A binder for this site on sarcosine oxidase subunit gamma faces a mixed, largely helical surface, where methionine, valine and leucine side chains lie among charged and polar ones. Covering the nonpolar groups can be favorable, but taking water from their polar neighbors carries a cost. All structures and binding effects described here come from computed models of the complex, and none is measured.

The target sequence is: MLDDQKRGLRLTPRSPFTHPILPQGKQTAGLVFTERNDLALIGIGALGRDMRALASRVKTMYGIALPDGPAYANAGRAIFIGLGPGQWLAAVEATTGQNAMVELALKLGDGAVLVDQSDAKCVLRLSGPPTREVLMRGLPLDLHSRAFQPGCAAQTVVEHISVLIWQVDDAPTYDIAVPRSYAESFWRWLTASAAPYGVLTSDRG

The starting design, a 69-residue minibinder, is: SGKARRAVEEIKEEYRRTGDSARAVRMMQEFLLDNADDEEVGDEFLSYLMRDWHHYFNEDAKARARLRN

Co-folded model of the target and the binder:
Amino acid sequence: MLDDQKRGLRLTPRSPFTHPILPQGKQTAGLVFTERNDLALIGIGALGRDMRALASRVKTMYGIALPDGPAYANAGRAIFIGLGPGQWLAAVEATTGQNAMVELALKLGDGAVLVDQSDAKCVLRLSGPPTREVLMRGLPLDLHSRAFQPGCAAQTVVEHISVLIWQVDDAPTYDIAVPRSYAESFWRWLTASAAPYGVLTSDRG
Amino acid sequence: SGKARRAVEEIKEEYRRTGDSARAVRMMQEFLLDNADDEEVGDEFLSYLMRDWHHYFNEDAKARARLRN
């Protein structure tokens, strides 16, 4: 029988994210790391060729246009990230008493297929001045501000791990969706790559 | 407000009378669409609806609403 406890990543003694690397002899800015365990991740696939009905419903219900490229649209408590033609990921902030799958199913109507990926993926937030330099040690993606800005998203690879990354702000802050089966490997790479700067963990919902 | 609560009760009663889960789901979708410009009403509706989750979202209704896990 599989463990029916919550599969979300938590800061616990057994979580790979409970062992921060402290800056040696420093209290200056390093990477700040937060696990976004407050998100539901819902894959969205358009049904049929004519996506106009789906796009119209999203505009009505969320006030945004669905991205048609490697970008995201911010709808407040939800963002919609383009993954390719007719494919998106919704990252939805969880609220007490609500189910993101049910909410999206009712709001998007019959033009989409939804897949709950919340147990398969986790979202990690990285912030701080050295974040671009550290990420680019493992990513083949140019994260400099000319090439990648808030609103941008990309499917890419970090040390053989397929990830989805998007930029939240100019601090800079990035969110990275990582397969849960590779979360520990990602953490080991991150802490090794960030060793000169240190990684501080933040307790955040 | 009371609009969201009454709508949930109407849908619940209609489902109880007909046993038609697809119709219940369509009534839910139509309420949200009709009230799309009022986020608070929509959130209240979803809150009330989720309280009665097991009454409206049995396995058959989940499949029809494209709930996949």

In the starting model, Met28, Gln29 and Leu32 of the binder's second helix gather around target Leu106, while binder Leu33 and Ala36 rest on the target stretch from Arg57 to Met61. The binder's third helix pairs Glu39 and Asp43 with target Arg77 and sets Leu46 and Met50 against the stretch from Gln98 to Glu103. The fourth helix and tail add further contacts. Each variant is built on the running best and compared with it, and all mutations are in the binder.

If Gln29→Trp + Glu39→Asp + Leu67→Met is introduced, the predicted verdict for binding is severe impairment. Beforehand, Gln29 lies against target Leu106, Glu39 forms a salt bridge with target Arg77, and Leu67 covers target Met101 and Val102. The variant has no reliably modelled binding position. A bulky indole, a shorter acid and a more flexible nonpolar chain arrive together, so none can be singled out.

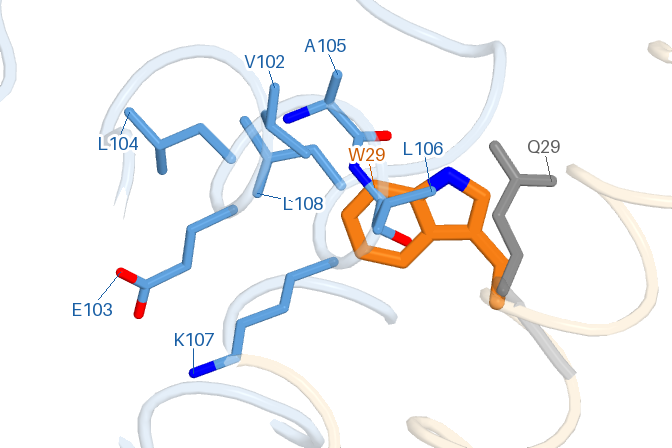
Gln29→Trp near target Leu106, with the old side chain in gray, the new one in orange and target residues in blue. The close-ups each come from a single predicted structure, whose polar contacts are dashed; a bond that most other predictions lack is treated as absent in the text.

Met50→Tyr has essentially no effect on predicted binding. The third-helix methionine contacts target Gln98, Asn99 and Val102, whereas the tyrosine ring lies against Gly97 and Asn99. Elsewhere, the salt bridge from binder Glu39 to target Arg77 disappears. Position 50 appears to have room for a ring, but the starting design remains the running best.

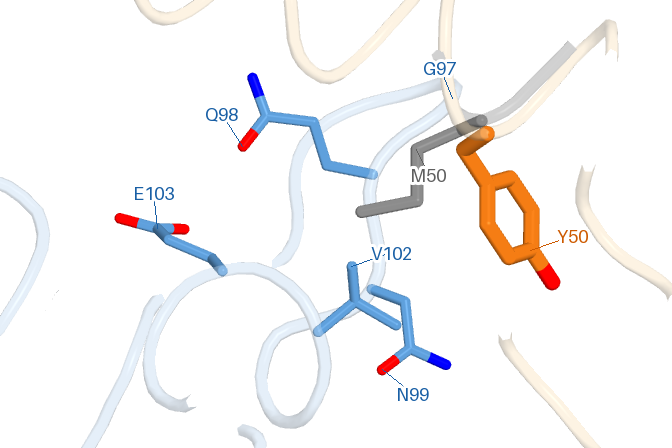
Met50→Tyr beside target Gly97, Gln98, Asn99 and Val102.

If Leu32→Ile + Asp43→Tyr + Ser47→Asn is applied, binding is expected to go down sharply. Originally, Leu32 rests on target Leu106, Asp43 pairs with target Arg77, and Ser47 only grazes target Gln98. No dependable complex emerges for the variant. Isoleucine branches closer to the backbone than leucine, and tyrosine removes a negative charge; either could matter, but their effects are not separated.

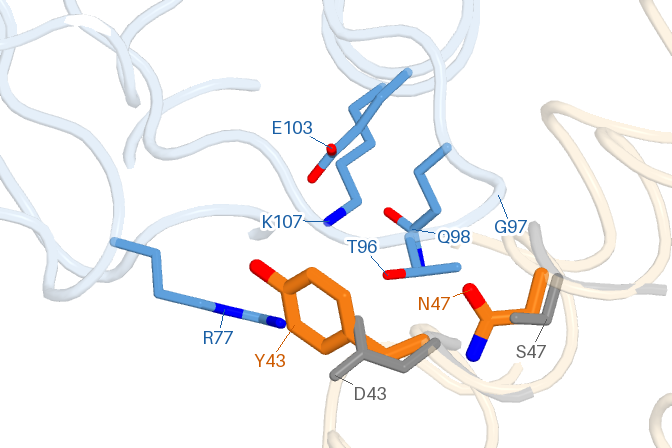
Asp43→Tyr and Ser47→Asn with target Arg77, Gln98 and nearby residues.

With Leu32→Tyr alone, the computed verdict is severe impairment. The leucine meets target Leu106 from the second helix, and with tyrosine in its place the binder cannot be placed with confidence. A plausible inference is that this space suits a compact aliphatic group and cannot accommodate a long, rigid ring tipped with a hydroxyl.

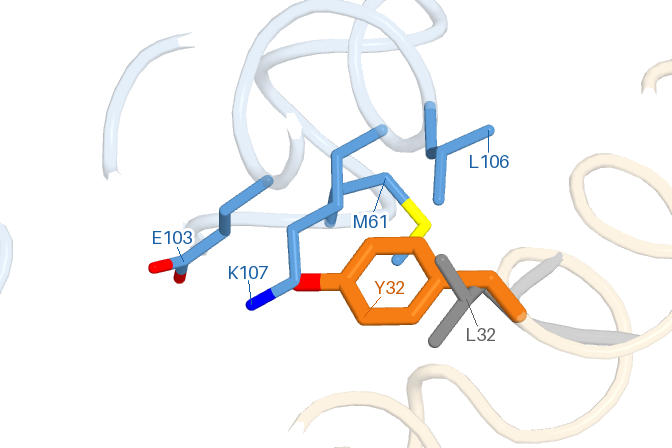
Leu32→Tyr among target Met61, Glu103, Leu106 and Lys107.

Asp43→Glu leaves predicted binding about where it was. Both acids form a salt bridge with target Arg77, so the extra methylene preserves the pairing, although binder Met50 loses touch with target Gln98. The flexible arginine can probably adapt to either length. The mutation is not retained.

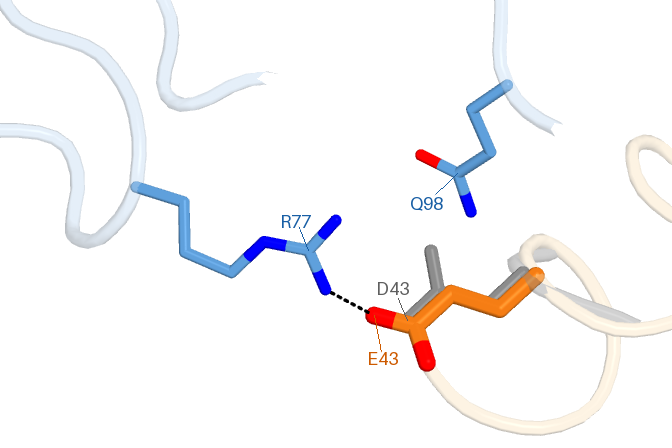
Asp43→Glu with target Arg77 and Gln98.

If Ala63→Leu is applied, modelled binding goes up. Neither alanine nor leucine at this fourth-helix position makes a lasting contact with the target, so direct contacts do not explain the gain. The larger side chain may steady the binder's own helices, though that is conjecture. This variant becomes the running best.

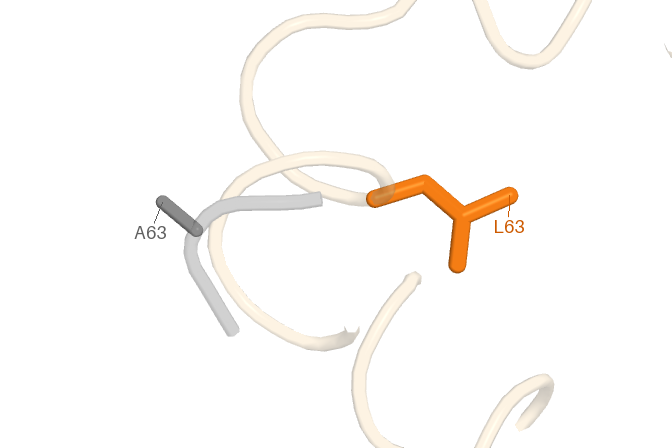
Ala63→Leu, with no target residue near enough to be drawn.

For Glu39→Arg + Asp43→Phe + Arg68→Met, the predicted verdict is impairment. In the running best, both acids pair with target Arg77, Asp43 also makes a backbone hydrogen bond to target Gln98, and Arg68 brushes target Met101 and Leu114. None of the replacements holds a contact. The binder shifts, and its Leu46 leaves target Gln98. Removing both acids while placing a positive charge near Arg77 is a plausible cause, but the tail mutation may also contribute.

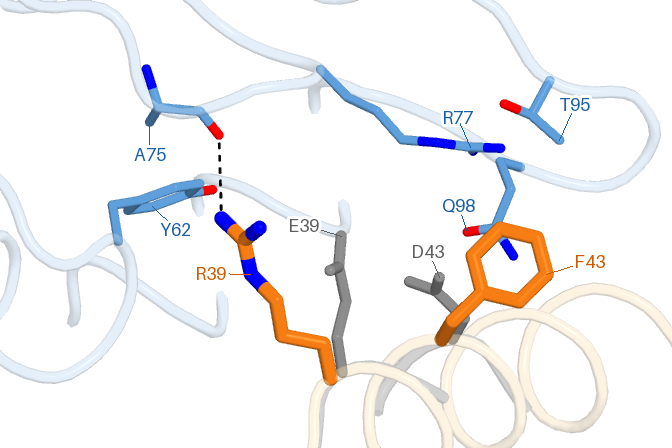
Glu39→Arg and Asp43→Phe with target Tyr62, Arg77 and Gln98.

Glu39→Gln + Ser47→His + Asn69→Val improves predicted binding. Gln39 gives up the salt bridge to target Arg77, and His47 loses serine's faint contact with target Thr96 to Gln98. Binder Asp43 and Leu46 also release Gln98. At the C-terminus, however, an asparagine that merely skims target Ala112 to Leu114 becomes a valine seated on Met101. This nonpolar contact may account for the gain, although no variant isolates it. All three mutations enter the running best.

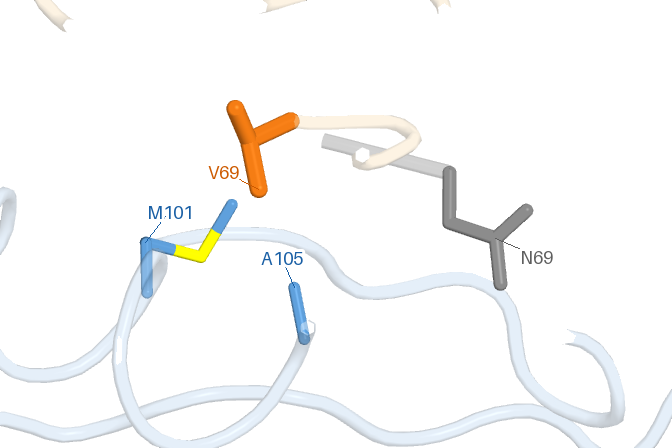
Asn69→Val near target Met101 and Ala105.

If Met50→Leu is applied, binding is expected to stay roughly flat. Leucine lies against target Asn99 and Val102 just as methionine does, which suggests that the sulfur offers nothing that a similarly sized hydrocarbon cannot supply. Methionine stays in the running best.

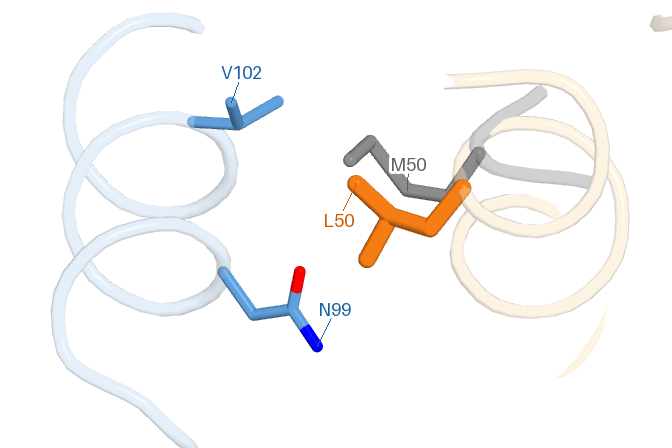
Met50→Leu against target Asn99 and Val102.

If Phe57→Tyr is introduced, the modelled verdict is impairment. The phenylalanine, in the binder's third helix, rests on target Val102, while the tyrosine keeps no consistent target contact. The only chemical difference is a hydroxyl, which may be too bulky or too costly to desolvate where the ring normally sits.

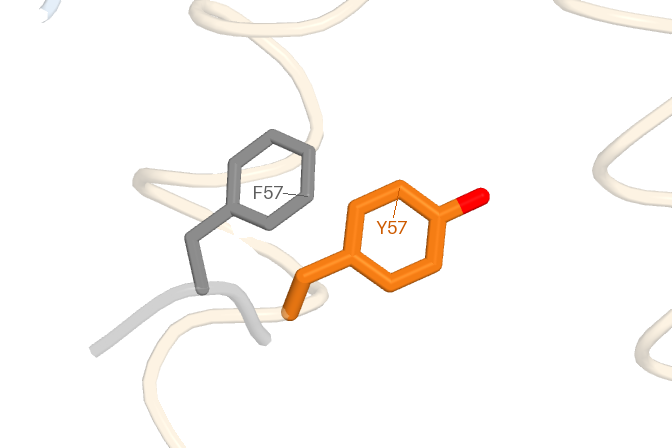
Phe57→Tyr, with no target residue within drawing range.

Arg68→Glu weakens predicted binding. In the current running best, this tail arginine donates a hydrogen bond to the backbone of target Asp110. A carboxylate cannot act as that donor, and the glutamate only brushes target Val113 and Leu114. Binder Val69 also comes off target Met101, suggesting that position 68 helps hold the neighboring nonpolar contact in place.

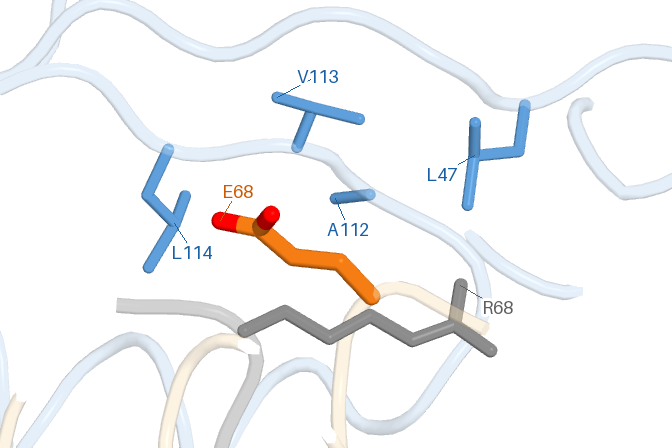
Arg68→Glu near target Leu47, Ala112, Val113 and Leu114.

If Met50→Ala is applied, computed binding goes down. Methionine's contacts with target Asn99 and Val102 give way to contact with Gly97, the binder moves on the surface, and its Val69 loses target Met101. Since tyrosine and leucine are tolerated here, the position seems to need side-chain volume more than a particular shape, and a methyl group is probably too small.

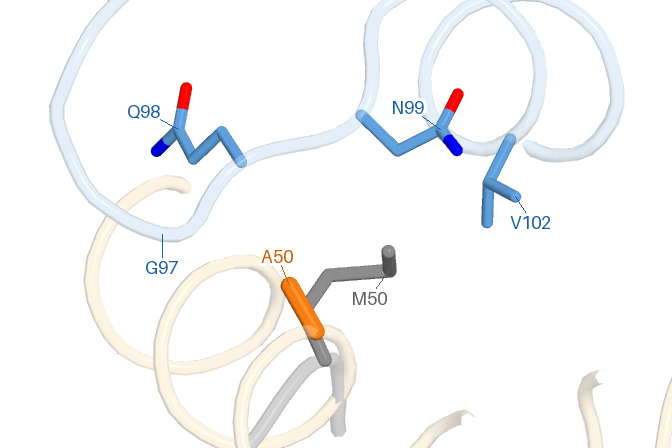
Met50→Ala with target Gly97, Gln98, Asn99 and Val102.

With Gln29→Arg, the predicted verdict is improvement. Glutamine simply lies against target Leu106. Arginine keeps that contact, extends to target Gly109, donates a hydrogen bond to the backbone of Ala105 and forms a salt bridge with Asp110. Its hydrocarbon stem thus covers nonpolar surface while its charged tip finds polar partners, apparently outweighing the closeness of the like-charged target Arg57. The mutation joins the running best.

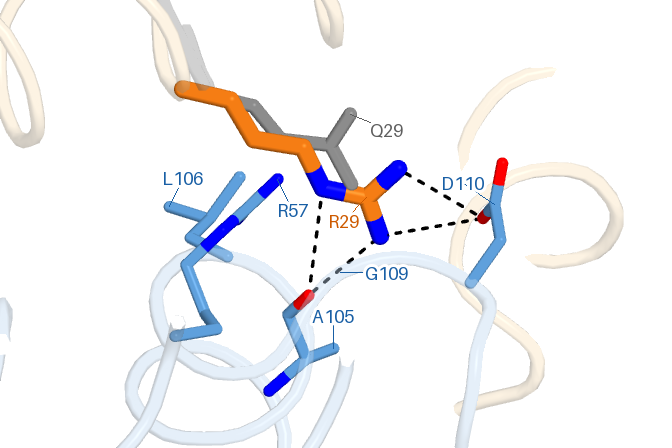
Gln29→Arg among target Arg57, Ala105, Leu106, Gly109 and Asp110.

Phe57→Glu greatly weakens predicted binding. The ring's contact with target Val102 is lost, and glutamate establishes nothing stable in its place. A charged group is a poor partner for valine, and the larger penalty relative to tyrosine fits a position that favors nonpolar character.

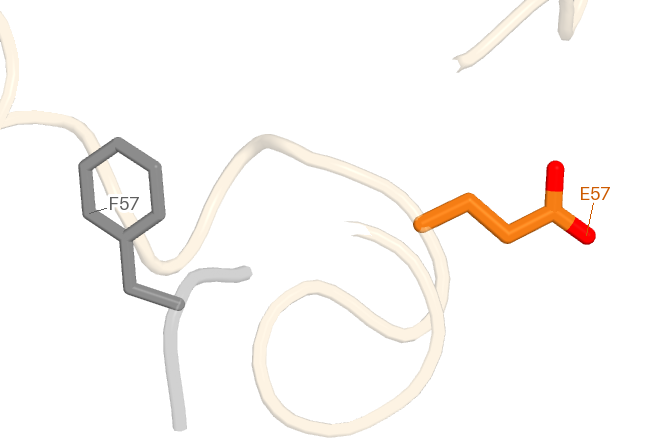
Phe57→Glu, with no target residue close enough to appear.

If Phe57→Met + Leu67→Asn + Val69→Leu is applied, binding is expected to fall steeply. In the running best, Phe57 covers target Val102, Leu67 now sits on target Ala105 and Leu106, and Val69 meets target Met101 and Val102. Afterward, Met57 and Leu69 have no persistent contacts, and Asn67 only skims target Val113. The binder is displaced, and a new contact between its Met50 and target Gln98 does not compensate. Much of the nonpolar coverage goes at once, so the individual costs are unresolved.

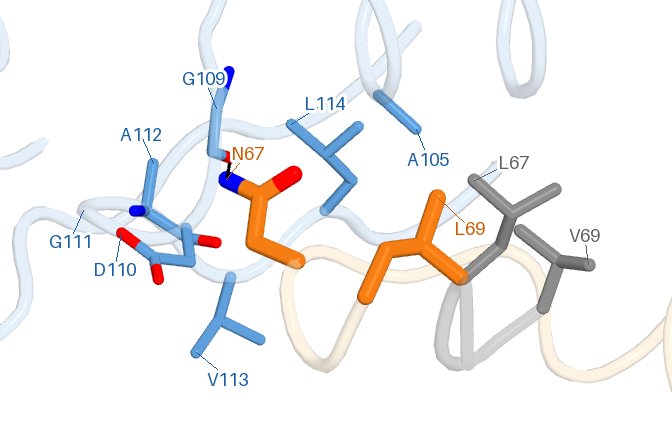
Leu67→Asn and Val69→Leu near target Ala105, Asp110 and Val113.

If Leu67→Thr is introduced alone, the computed verdict is severe impairment. Threonine keeps none of leucine's hold on target Ala105 and Leu106, the binder changes position, and its Val69 separates from target Met101. Shorter, more polar and less favorable in a helix, threonine probably fails both to reach the target and to support the tail.

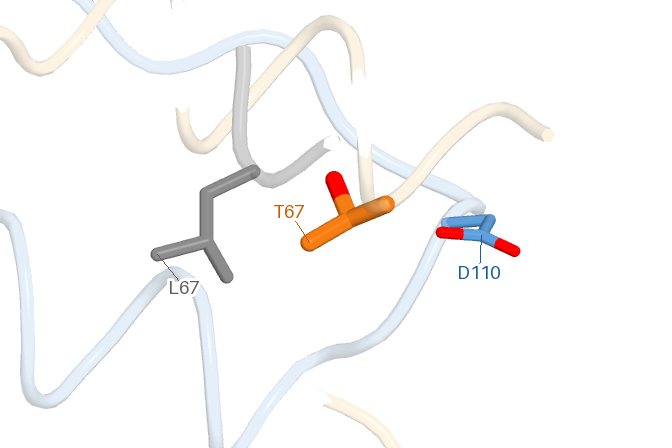
Leu67→Thr with target Asp110.

Leu49→Lys greatly weakens predicted binding. This third-helix leucine makes only marginal contact with target Leu106, yet the lysine variant yields no trustworthy complex. So small a contact hardly explains the loss. The leucine may belong to the binder's core or to the nonpolar floor of the interface, where a buried charge would be disruptive.

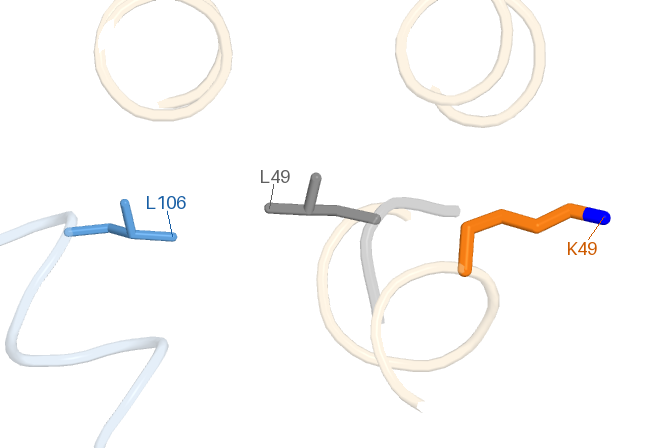
Leu49→Lys near target Leu106.

The best design overall carries Gln29→Arg + Glu39→Gln + Ser47→His + Ala63→Leu + Asn69→Val. It is predicted to bind far better than the starting design, and its interface is modelled with confidence.

Its sequence is: SGKARRAVEEIKEEYRRTGDSARAVRMMREFLLDNADDQEVGDEFLHYLMRDWHHYFNEDAKLRARLRV

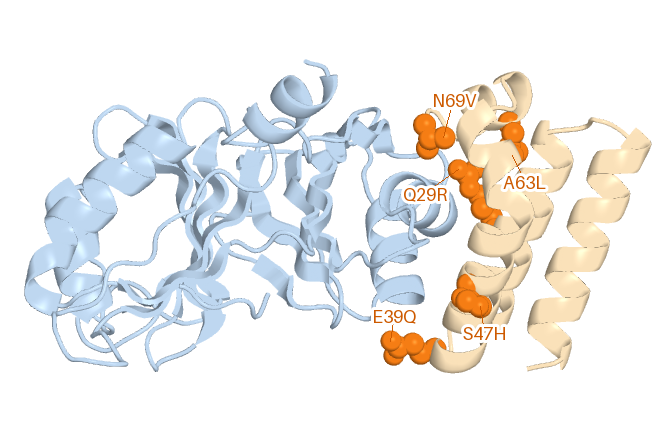
The final complex, with the target in pale blue, the binder in pale orange and side chains that differ from the start as orange spheres.

The predictions favor a binder that covers the nonpolar face formed by target Met101, Val102, Ala105 and Leu106. Binder Met28, Leu32 and Leu67 surround Leu106, while Phe57 and Val69 cover Val102 and, in the valine's case, Met101. Leucine suits positions 32 and 67, an unsubstituted phenyl ring suits 57, and 50 needs a sizeable side chain such as methionine, leucine or tyrosine. Leucine is also preferred at 49 and 63, possibly for structural reasons. Binder Leu33, Ala36 and Leu46 extend the interface to target Arg57, Thr60, Met61 and Glu103, but are untested.

At the edge of this face, the models favor arginine at binder position 29, reaching target Asp110 and the Ala105 backbone, and arginine over glutamate at 68. The salt bridge from binder Glu39 to target Arg77 appears dispensable, although the variant that replaces both acids, together with Arg68, fares worse. The changes predicted to be best avoided are tyrosine at 32 or 57, a charge at 49 or 57, a short polar residue at 67, an acid at 68, and a side chain as small as alanine at 50.